# Side-chain replacements in a minibinder against a CheW-like protein

## Sequences and site

Target, a CheW-like domain-containing protein from Rhodanobacteraceae: MNTASPRTRMPPVEATDQSWLVFALAGQRYAAPLAQVGEVLRDGELTPVPGAAPDLLGIRHLRGQIVPVMDGRRRLDLAQQPPADAASIRVVMLQVAGQTVGFRVDAIGELIHPAADAIEPPPAGRGPRTGDPVKGVVPVDGGFVALLDVARLCRVPGEA

Starting binder, 63 residues: QPSSSFKYYSKPFQRLADKIIKLALEGASREELEKILEEIKEAAGDDPEILRELERIYNIFNR

Backbone model:
């Protein structure tokens, strides 16, 4: 009657997006589908783009491509205070529609694997309008994780 | 682990994936990373999908 330490091996079972990478922004937890993460890099040197929108931090070259790097806090309209630990800052390279967009976050967290029925809709009081990148929430130990639609996250909202 | 979605949800898999991420973020030595690769092979057994997914997680964070 114990079996607490299973040997669950992992034959695949249908699950939406299977794995999600959690990251922190302004003390809140968000996640992107791991299948849409190409790599995670340290924060680093960027070439500024004069006149660009405030949420574009700059561009960098990555394996022969020019990749825009977005400010995650600005992109999600969060507080702009400096993160508590600058050494934890990372850039998550997101893949969307054949393009790569870097998304700077305060820190990387864990992977989660929510079952489809554990995903709740976004809070109703917020009005899930076109352009809102949060597509659902998942309860986890210590709070909630907001699941992001990467395509919506990485495009310019209609009227920010 | 009570879930029939036990592929990537198993606690041994999750702990190993979290360890890979933590070591990569801390800047682990090559010896530490080689040890975790052996743990990956041991955890995956002969299941190539589990091995591929753990290696993919490793590569996301370790070039």
């Amino acid at each position: 009657m114990n079996t607490a330490s299973p040997r669950t091996r992992m034959p695949p079972v249908e699950a939406t997006d299977q794995s999600w990478l959690v990251f922190a922004l302004a003390g809140q937890r968000y996640a992107a589908p791991l299948a849409q993460v190409g790599e995670v890099l340290r924060d680093g040197e960027l070439t500024p783009v004069p006149g660009a929108a405030p949420d574009l931090l700059g561009i960098r070259h990555l394996r022969g491509q020019i990749v825009p790097v977005m400010d995650g806090r600005r992109r999600l309209d969060l507080a702009q205070q400096p993160p508590a630990d600058a050494a934890s800052i990372r850039v998550v390279m997101l893949q969307v529609a054949g393009q790569t967009v870097g998304f700077r976050v305060d820190a990387i967290g864990e992977l989660i694997h929510p079952a489809a029925d554990a995903i709740e809709p976004p809070p109703a009081g917020r009005g899930p309008r076109t352009g809102d990148p949060v597509k659902g929430v998942v309860p986890v130990d210590g709070g909630f994780v907001a699941l992001l639609d990467v395509a919506r996250l990485c495009r310019v909202p209609g009227e920010a | 682990q009570p879930s029939s979605s036990f592929k990537y949800y198993s606690k041994p898999f999750q702990r190993l994936a979290d360890k890979i991420i933590k070591l990569a973020l801390e800047g682990a030595s090559r010896e530490e990373l080689e040890k975790i690769l052996e743990e990956i092979k041991e955890a995956a057994g002969d299941d190539p999908e589990i091995l591929r997914e753990l290696e993919r997680i490793y590569n996301i964070f370790n070039r």

The site combined hydrophobic strand residues of the target (L21, V40, I108 and L111) with its L34–V37 loop and the polar E39, R90 and H113. The binder approached through helix 1, helix 3 and an N-terminal loop. All structures and outcomes described here were model predictions, and none was measured experimentally.

The starting binder was the initial running best. Each variant was built on the running best and compared with it. Residues belong to the binder unless assigned to the target.

## Helix 3 and the target's L34–V40 segment

The replacement I60→L altered a helix 3 residue that packed against target L34, V37, E39 and V40 and shared a backbone hydrogen bond with target V40. Predicted binding was worse than that of the running best, and the variant was dropped. No reliable pose emerged. Since leucine and isoleucine match in size, side-chain shape probably mattered here.

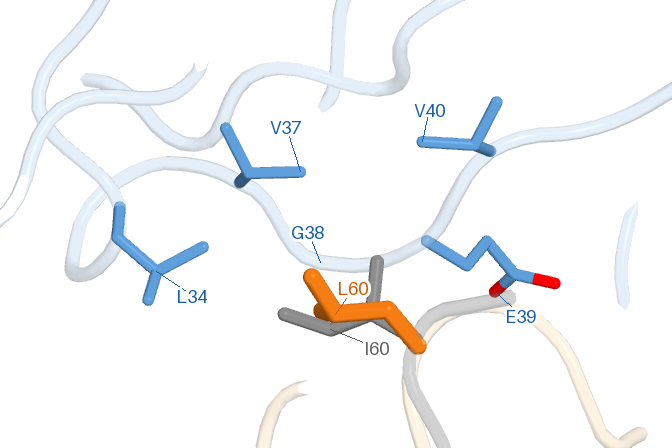
I60→L near target L34, V37, E39 and V40, with the old side chain in gray, the new one in orange and target residues in blue. These views use one predicted model apiece and draw its polar contacts as dashes; the discussion ignores those that don't recur across predictions.

R56→F, also in helix 3, exchanged an arginine that hydrogen-bonded to the backbone of target L34 and V37 and rested on target A35. In the model, this variant behaved as a severely compromised binder, and R56 was kept. Its placement was uncertain. A phenyl ring cannot donate hydrogen bonds, so the target loop presumably lost its polar partner.

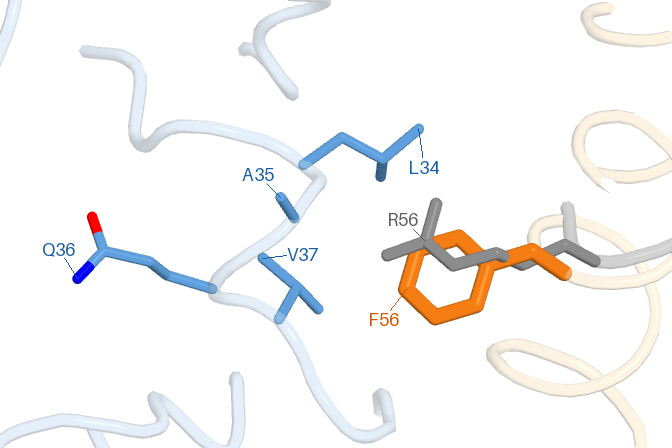
R56→F beside target L34, A35, Q36 and V37.

Y9→F and I60→V were combined, changing the loop tyrosine that lay on target H113 and the isoleucine against target L34, V37, E39 and V40. The variant was expected to fall short of the running best in binding and was discarded. It had no dependable pose. The missing hydroxyl, the smaller side chain at position 60, or both could have been responsible.

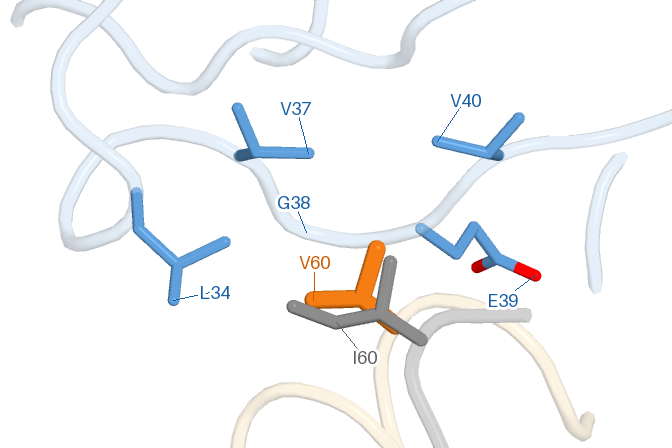
I60→V with target L34, V37, G38, E39 and V40.

F61→L removed a helix 3 ring that contacted target L21, V40 and I108. Computed binding was worse than that of the running best, so F61 remained. The complex could not be modelled with confidence. Leucine may have been too small to cover this hydrophobic patch.

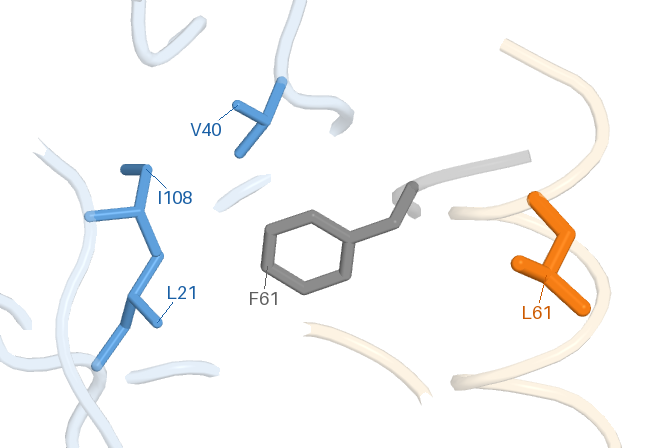
F61→L near target L21, V40 and I108, with the variant laid onto the earlier design's pose.

## The N-terminal loop and helix 1

S4→A changed a loop serine with no persistent target contact. The variant was predicted to behave as a binder roughly equivalent to the running best and was not adopted. The pose moved, but alanine also found no stable partner, suggesting that the hydroxyl contributed little in this background.

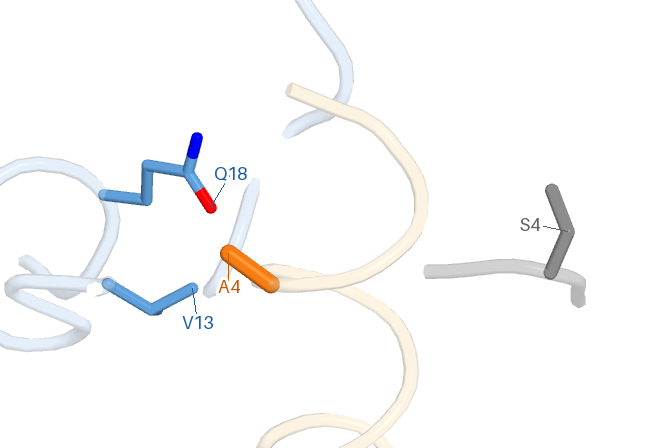
S4→A near target V13 and Q18, with the old binder laid onto the new pose.

L25→W enlarged a helix 1 residue that packed against target R90 and I108 and hydrogen-bonded through its backbone to target R90. The variant was expected to fall far short of the running best and was rejected. No trustworthy pose was obtained. The indole was probably too bulky for the space that leucine occupied.

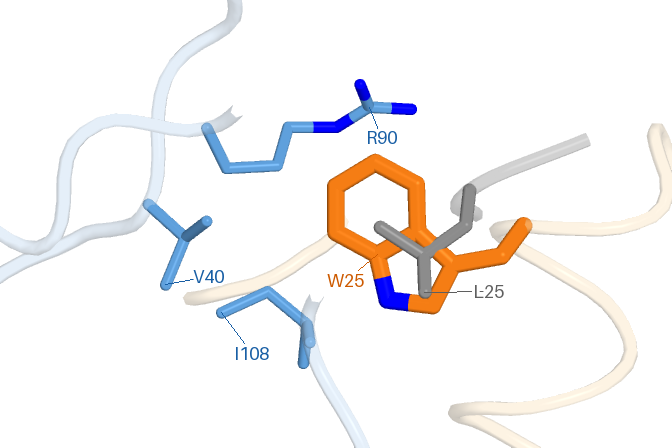
L25→W among target V40, R90 and I108.

S3→Y and D18→N changed a loop serine without a lasting contact and a helix 1 aspartate that only grazed target E110 and L111. Predicted binding was better than that of the running best, and both replacements were carried forward. N18 packed against target E110 and hydrogen-bonded to the backbone of target L111, while Y3 had no consistent partner. The pose shifted, separating L25 from its packing on target R90 and I60 from target V37. A neutral amide plausibly suited the acidic neighbor better than a carboxylate did, although the two replacements were not separated.

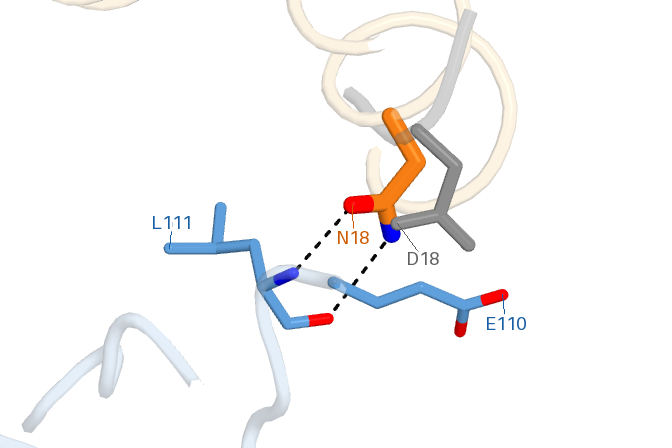
D18→N beside target E110 and L111.

F6→P replaced a loop phenylalanine that had no regular contact with the target. The model treated this variant as a compromised binder, and it was set aside. The pose changed, and proline likewise remained unengaged. Contacts did not explain the result.

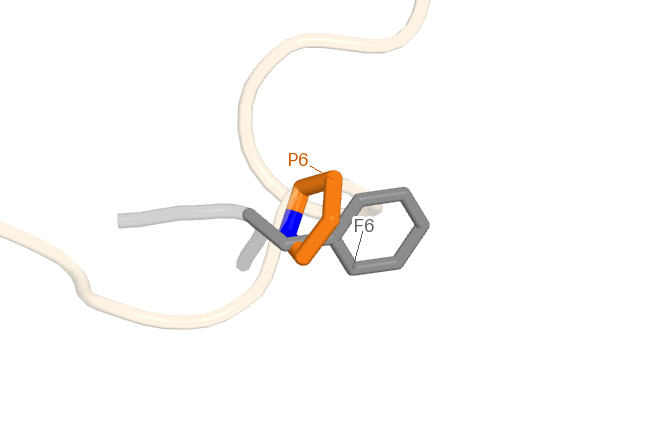
F6→P with the old binder laid onto the new pose and no target residue close enough to be drawn.

## Helices 1 and 3 near target L34, L111 and H113

I57→A truncated a helix 3 residue that packed against target L34. The variant was expected to bind far less well than the running best, and I57 was retained. No credible pose was found. A lone methyl group probably left too little nonpolar surface against the target leucine.

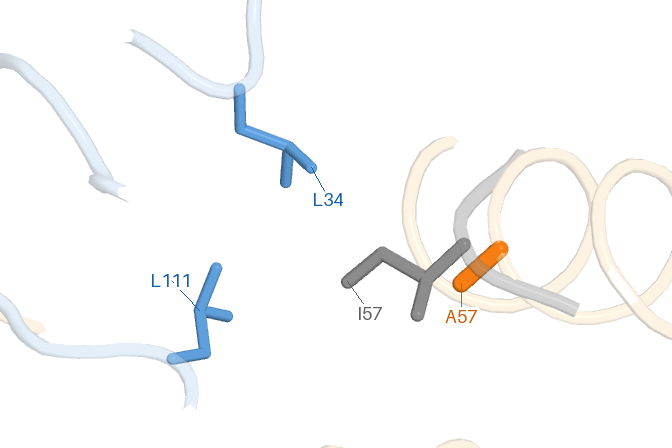
I57→A near target L34 and L111, with the variant laid onto the earlier design's pose.

Y9→K, L25→E and I57→N were introduced together. Y9 had packed against target T16, D17 and H113 and hydrogen-bonded to the backbone of the first two. L25 had touched target I108 and bonded through its backbone to target R90, and I57 had met target L34. Predicted binding was far worse than that of the running best, and none was kept. The pose was unresolved. Polar groups at formerly hydrophobic contacts were a likely cause, but no single replacement could be blamed.

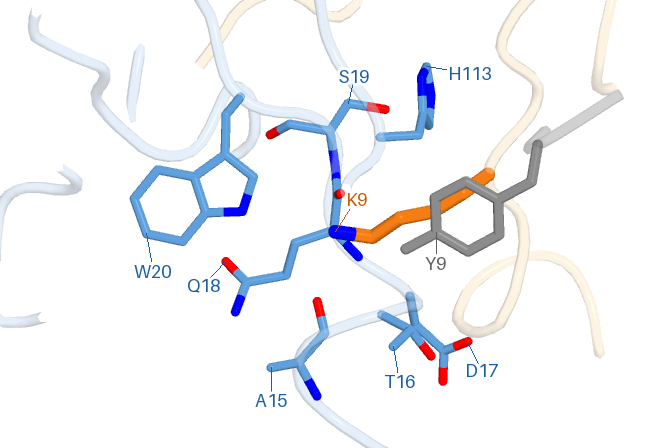
Y9→K near target T16, D17, S19 and H113, with the variant laid onto the earlier design's pose.

Q14→V altered a helix 1 glutamine that lay against target H113. In the prediction, the variant behaved as an improved binder, and it became the running best. Valine preserved that contact in a shifted pose, while L25 lost its backbone hydrogen bond to target R90. A compact nonpolar side chain may have been easier to bury here than a flexible amide.

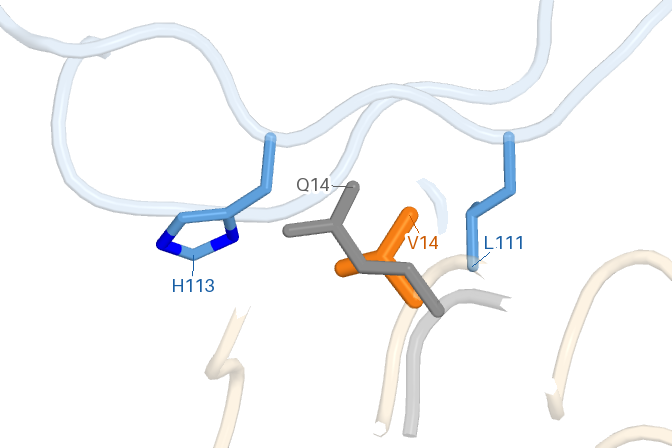
Q14→V beside target L111 and H113.

A17→E and I60→T changed a helix 1 alanine that brushed target L111 and the isoleucine that packed against target E39 and V40, with its backbone bonded to the latter. The variant was expected to fall well short of the running best and was abandoned. Its pose was unreliable. Both replacements brought polarity toward hydrophobic target residues, and either might have been costly.

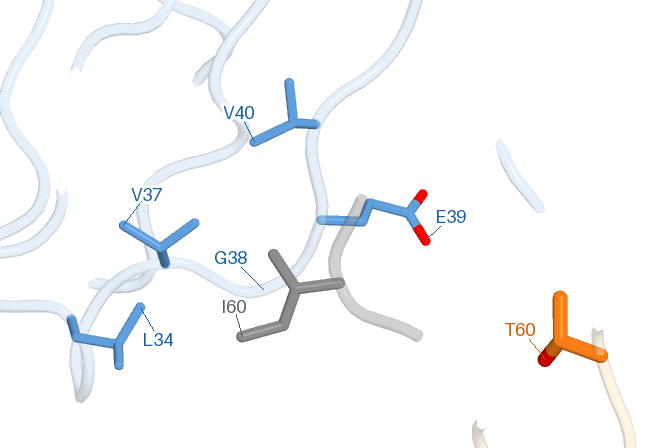
I60→T near target L34, V37, E39 and V40, with the variant laid onto the earlier design's pose.

## The C-terminal end and its partners

N18→K and R63→E replaced the asparagine that packed on target L111 and bonded to its backbone, and the terminal arginine that rested on target L41. Computed binding was far worse than that of the running best, and both were discarded. No convincing pose remained. Lysine may have disrupted the hydrogen bond, and glutamate may have been repelled by target E39; these effects could not be separated.

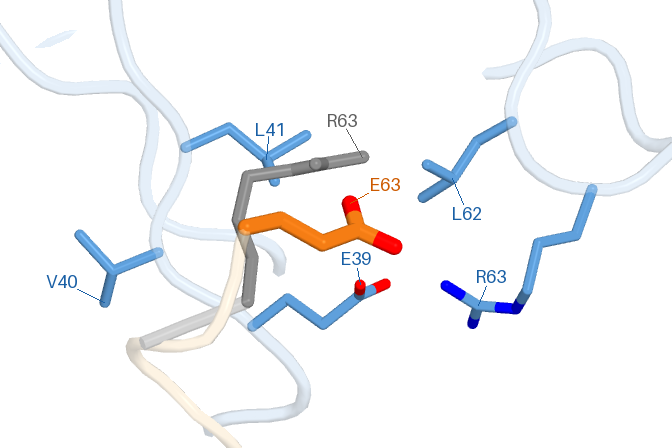
Binder R63→E near target E39, V40, L41, L62 and R63.

F61→Y and R63→K were applied to the ring against target L21 and V40 and the arginine against target L41. The variant was modelled as a badly compromised binder and was not retained. It could not be placed reliably. Burial of the tyrosine hydroxyl in a nonpolar patch was one possible cause, and loss of the guanidinium group was another.

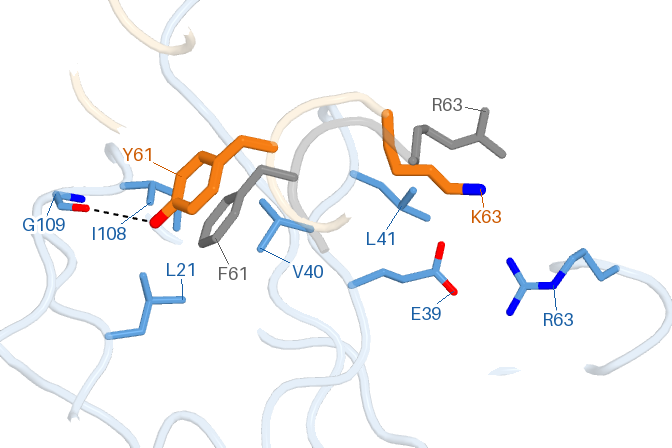
Binder F61→Y and R63→K with target L21, E39, V40, L41 and I108.

I60→L was paired with R63→L, altering the residues that contacted target E39 and V40 and target L41, respectively. The variant was expected to fall short of the running best and was dropped. In a shifted pose, L60 packed against target V37, G38 and E39 and kept the backbone bond to target V40, whereas L63 had no stable contact. N62 gained a hydrogen bond to target E39, but F61 left target L21. Leucine at position 60 had also been unfavorable alone, perhaps because it seated helix 3 less well.

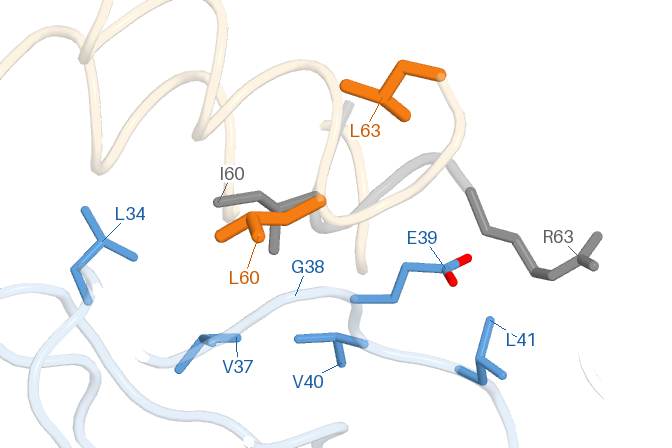
Binder I60→L and R63→L with target L34, V37, G38, E39, V40 and L41.

Y9→A and F61→R removed the rings that contacted target S19 and H113 and target L21 and V40, respectively. Predicted binding was far worse than that of the running best, which stayed unchanged. No pose was well supported. A charge in the hydrophobic patch was probably unfavorable, and the lost tyrosine packing may have contributed.

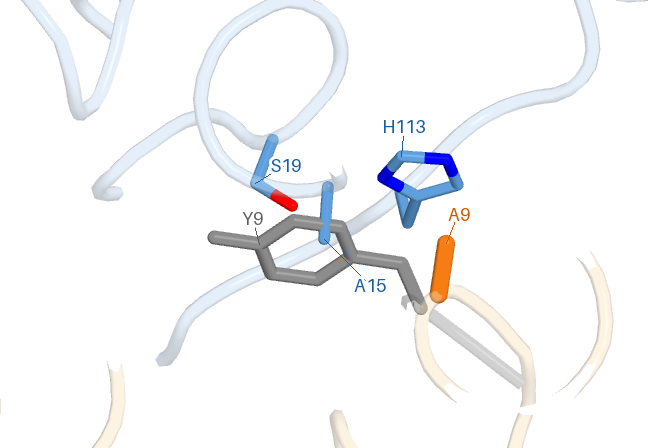
Y9→A near target A15, S19 and H113.

## The N-terminal loop and helix 3

Q1→S, F6→P and S10→A changed loop residues that all lacked persistent target contacts. The variant was predicted to behave as an improved binder, and all three were carried forward. The pose shifted: S1 lightly touched target E110, P6 and A10 remained without steady partners, and F13 gained packing on target L111. A change in loop conformation may have helped. F6→P had been unfavorable alone in an earlier background, so its effect may have depended on context, or the other replacements may have outweighed it.

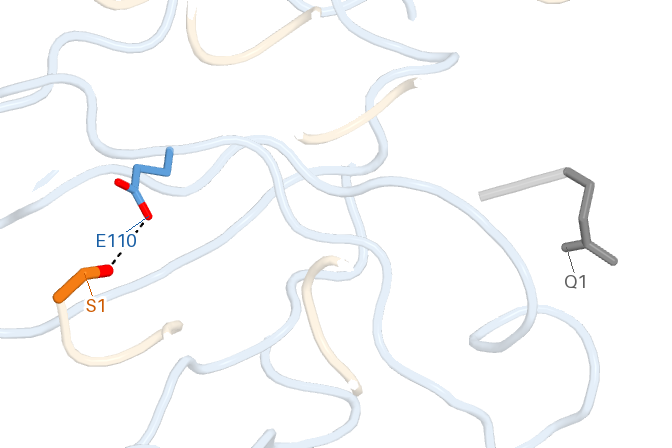
Q1→S near target E110, with the old binder laid onto the new pose.

I50→V shortened a helix 3 residue with no sustained target contact. The variant was expected to surpass the running best in binding and took its place. V50 also stayed clear of the target, but P2 now packed against target R29 and shared a backbone hydrogen bond with target D141, to which S4 also bonded. The effect was presumably indirect, perhaps transmitted through the binder's own packing.

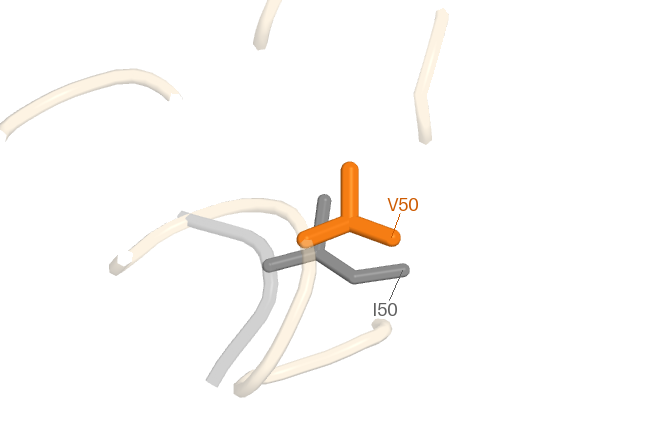
I50→V, with no target residue close enough to be drawn.

K7→E and I57→V changed a loop lysine that packed on target A118 and shared a backbone bond with target A115, and the isoleucine against target L34 and L111. Predicted binding was about on par with that of the running best, and neither was adopted. E7 only skimmed target H113, and V57 only skimmed target L34. Y8 gained packing on target I112 and P114, and Y9 on target E110. Meanwhile, P2 left target V140, and Y3 left target I112 and V145. These gains and losses may have cancelled.

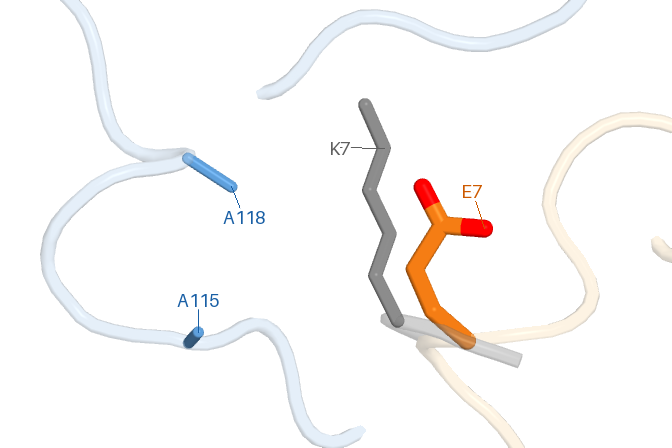
K7→E near target A115 and A118.

## The complete interface

The best design overall carried Q1→S, S3→Y, F6→P, S10→A, Q14→V, D18→N and I50→V. Its predicted binding was far better than that of the starting binder, and its interface was modelled with confidence.

Final binder: SPYSSPKYYAKPFVRLANKIIKLALEGASREELEKILEEIKEAAGDDPEVLRELERIYNIFNR

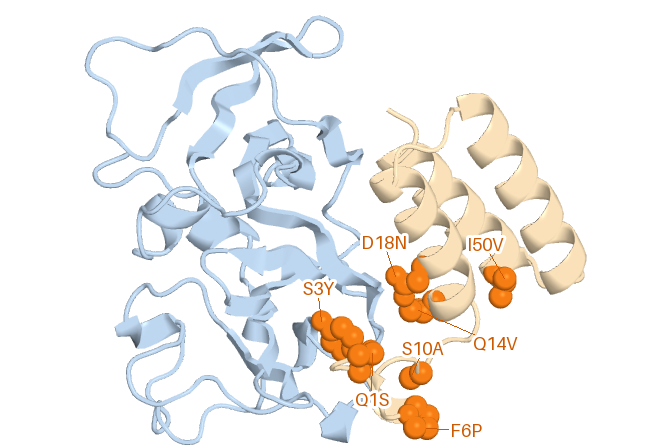
The whole final complex, with the target in pale blue, the binder in pale orange and side chains differing from the start as orange spheres.

The predictions favored a closely fitted hydrophobic core. Phenylalanine at position 61 covered target L21, V40 and I108, isoleucine at 60 lay along the target's L34–V40 segment, and leucine at 25 met target I108. Position 57 appeared to need aliphatic bulk against target L34 and L111, with valine tolerated in one paired replacement.

Around this core, the model favored hydrogen bonds to the target backbone, from arginine at 56 to the L34–V37 loop and from asparagine at 18 to L111. A small nonpolar residue suited position 14, which finally lay against target L111 and I112. Binder R63 formed a salt bridge with target E39 despite the nearby like charge of target R63, although its contribution was never isolated.

The N-terminal loop extended the interface, with Y3 and Y8 against the hydrophobic surface around target V140. Backbone bonds joined P2 to target D141, K7 to target A115, and Y8 and A10 to target H113. Y9 hydrogen-bonded to target E110, and K11 paired with target D17.

The predictions argued against tryptophan at 25, phenylalanine at 56, alanine at 57 and leucine at 60 or 61. They also disfavored polar or charged residues in the hydrophobic core, though that evidence came only from combined replacements.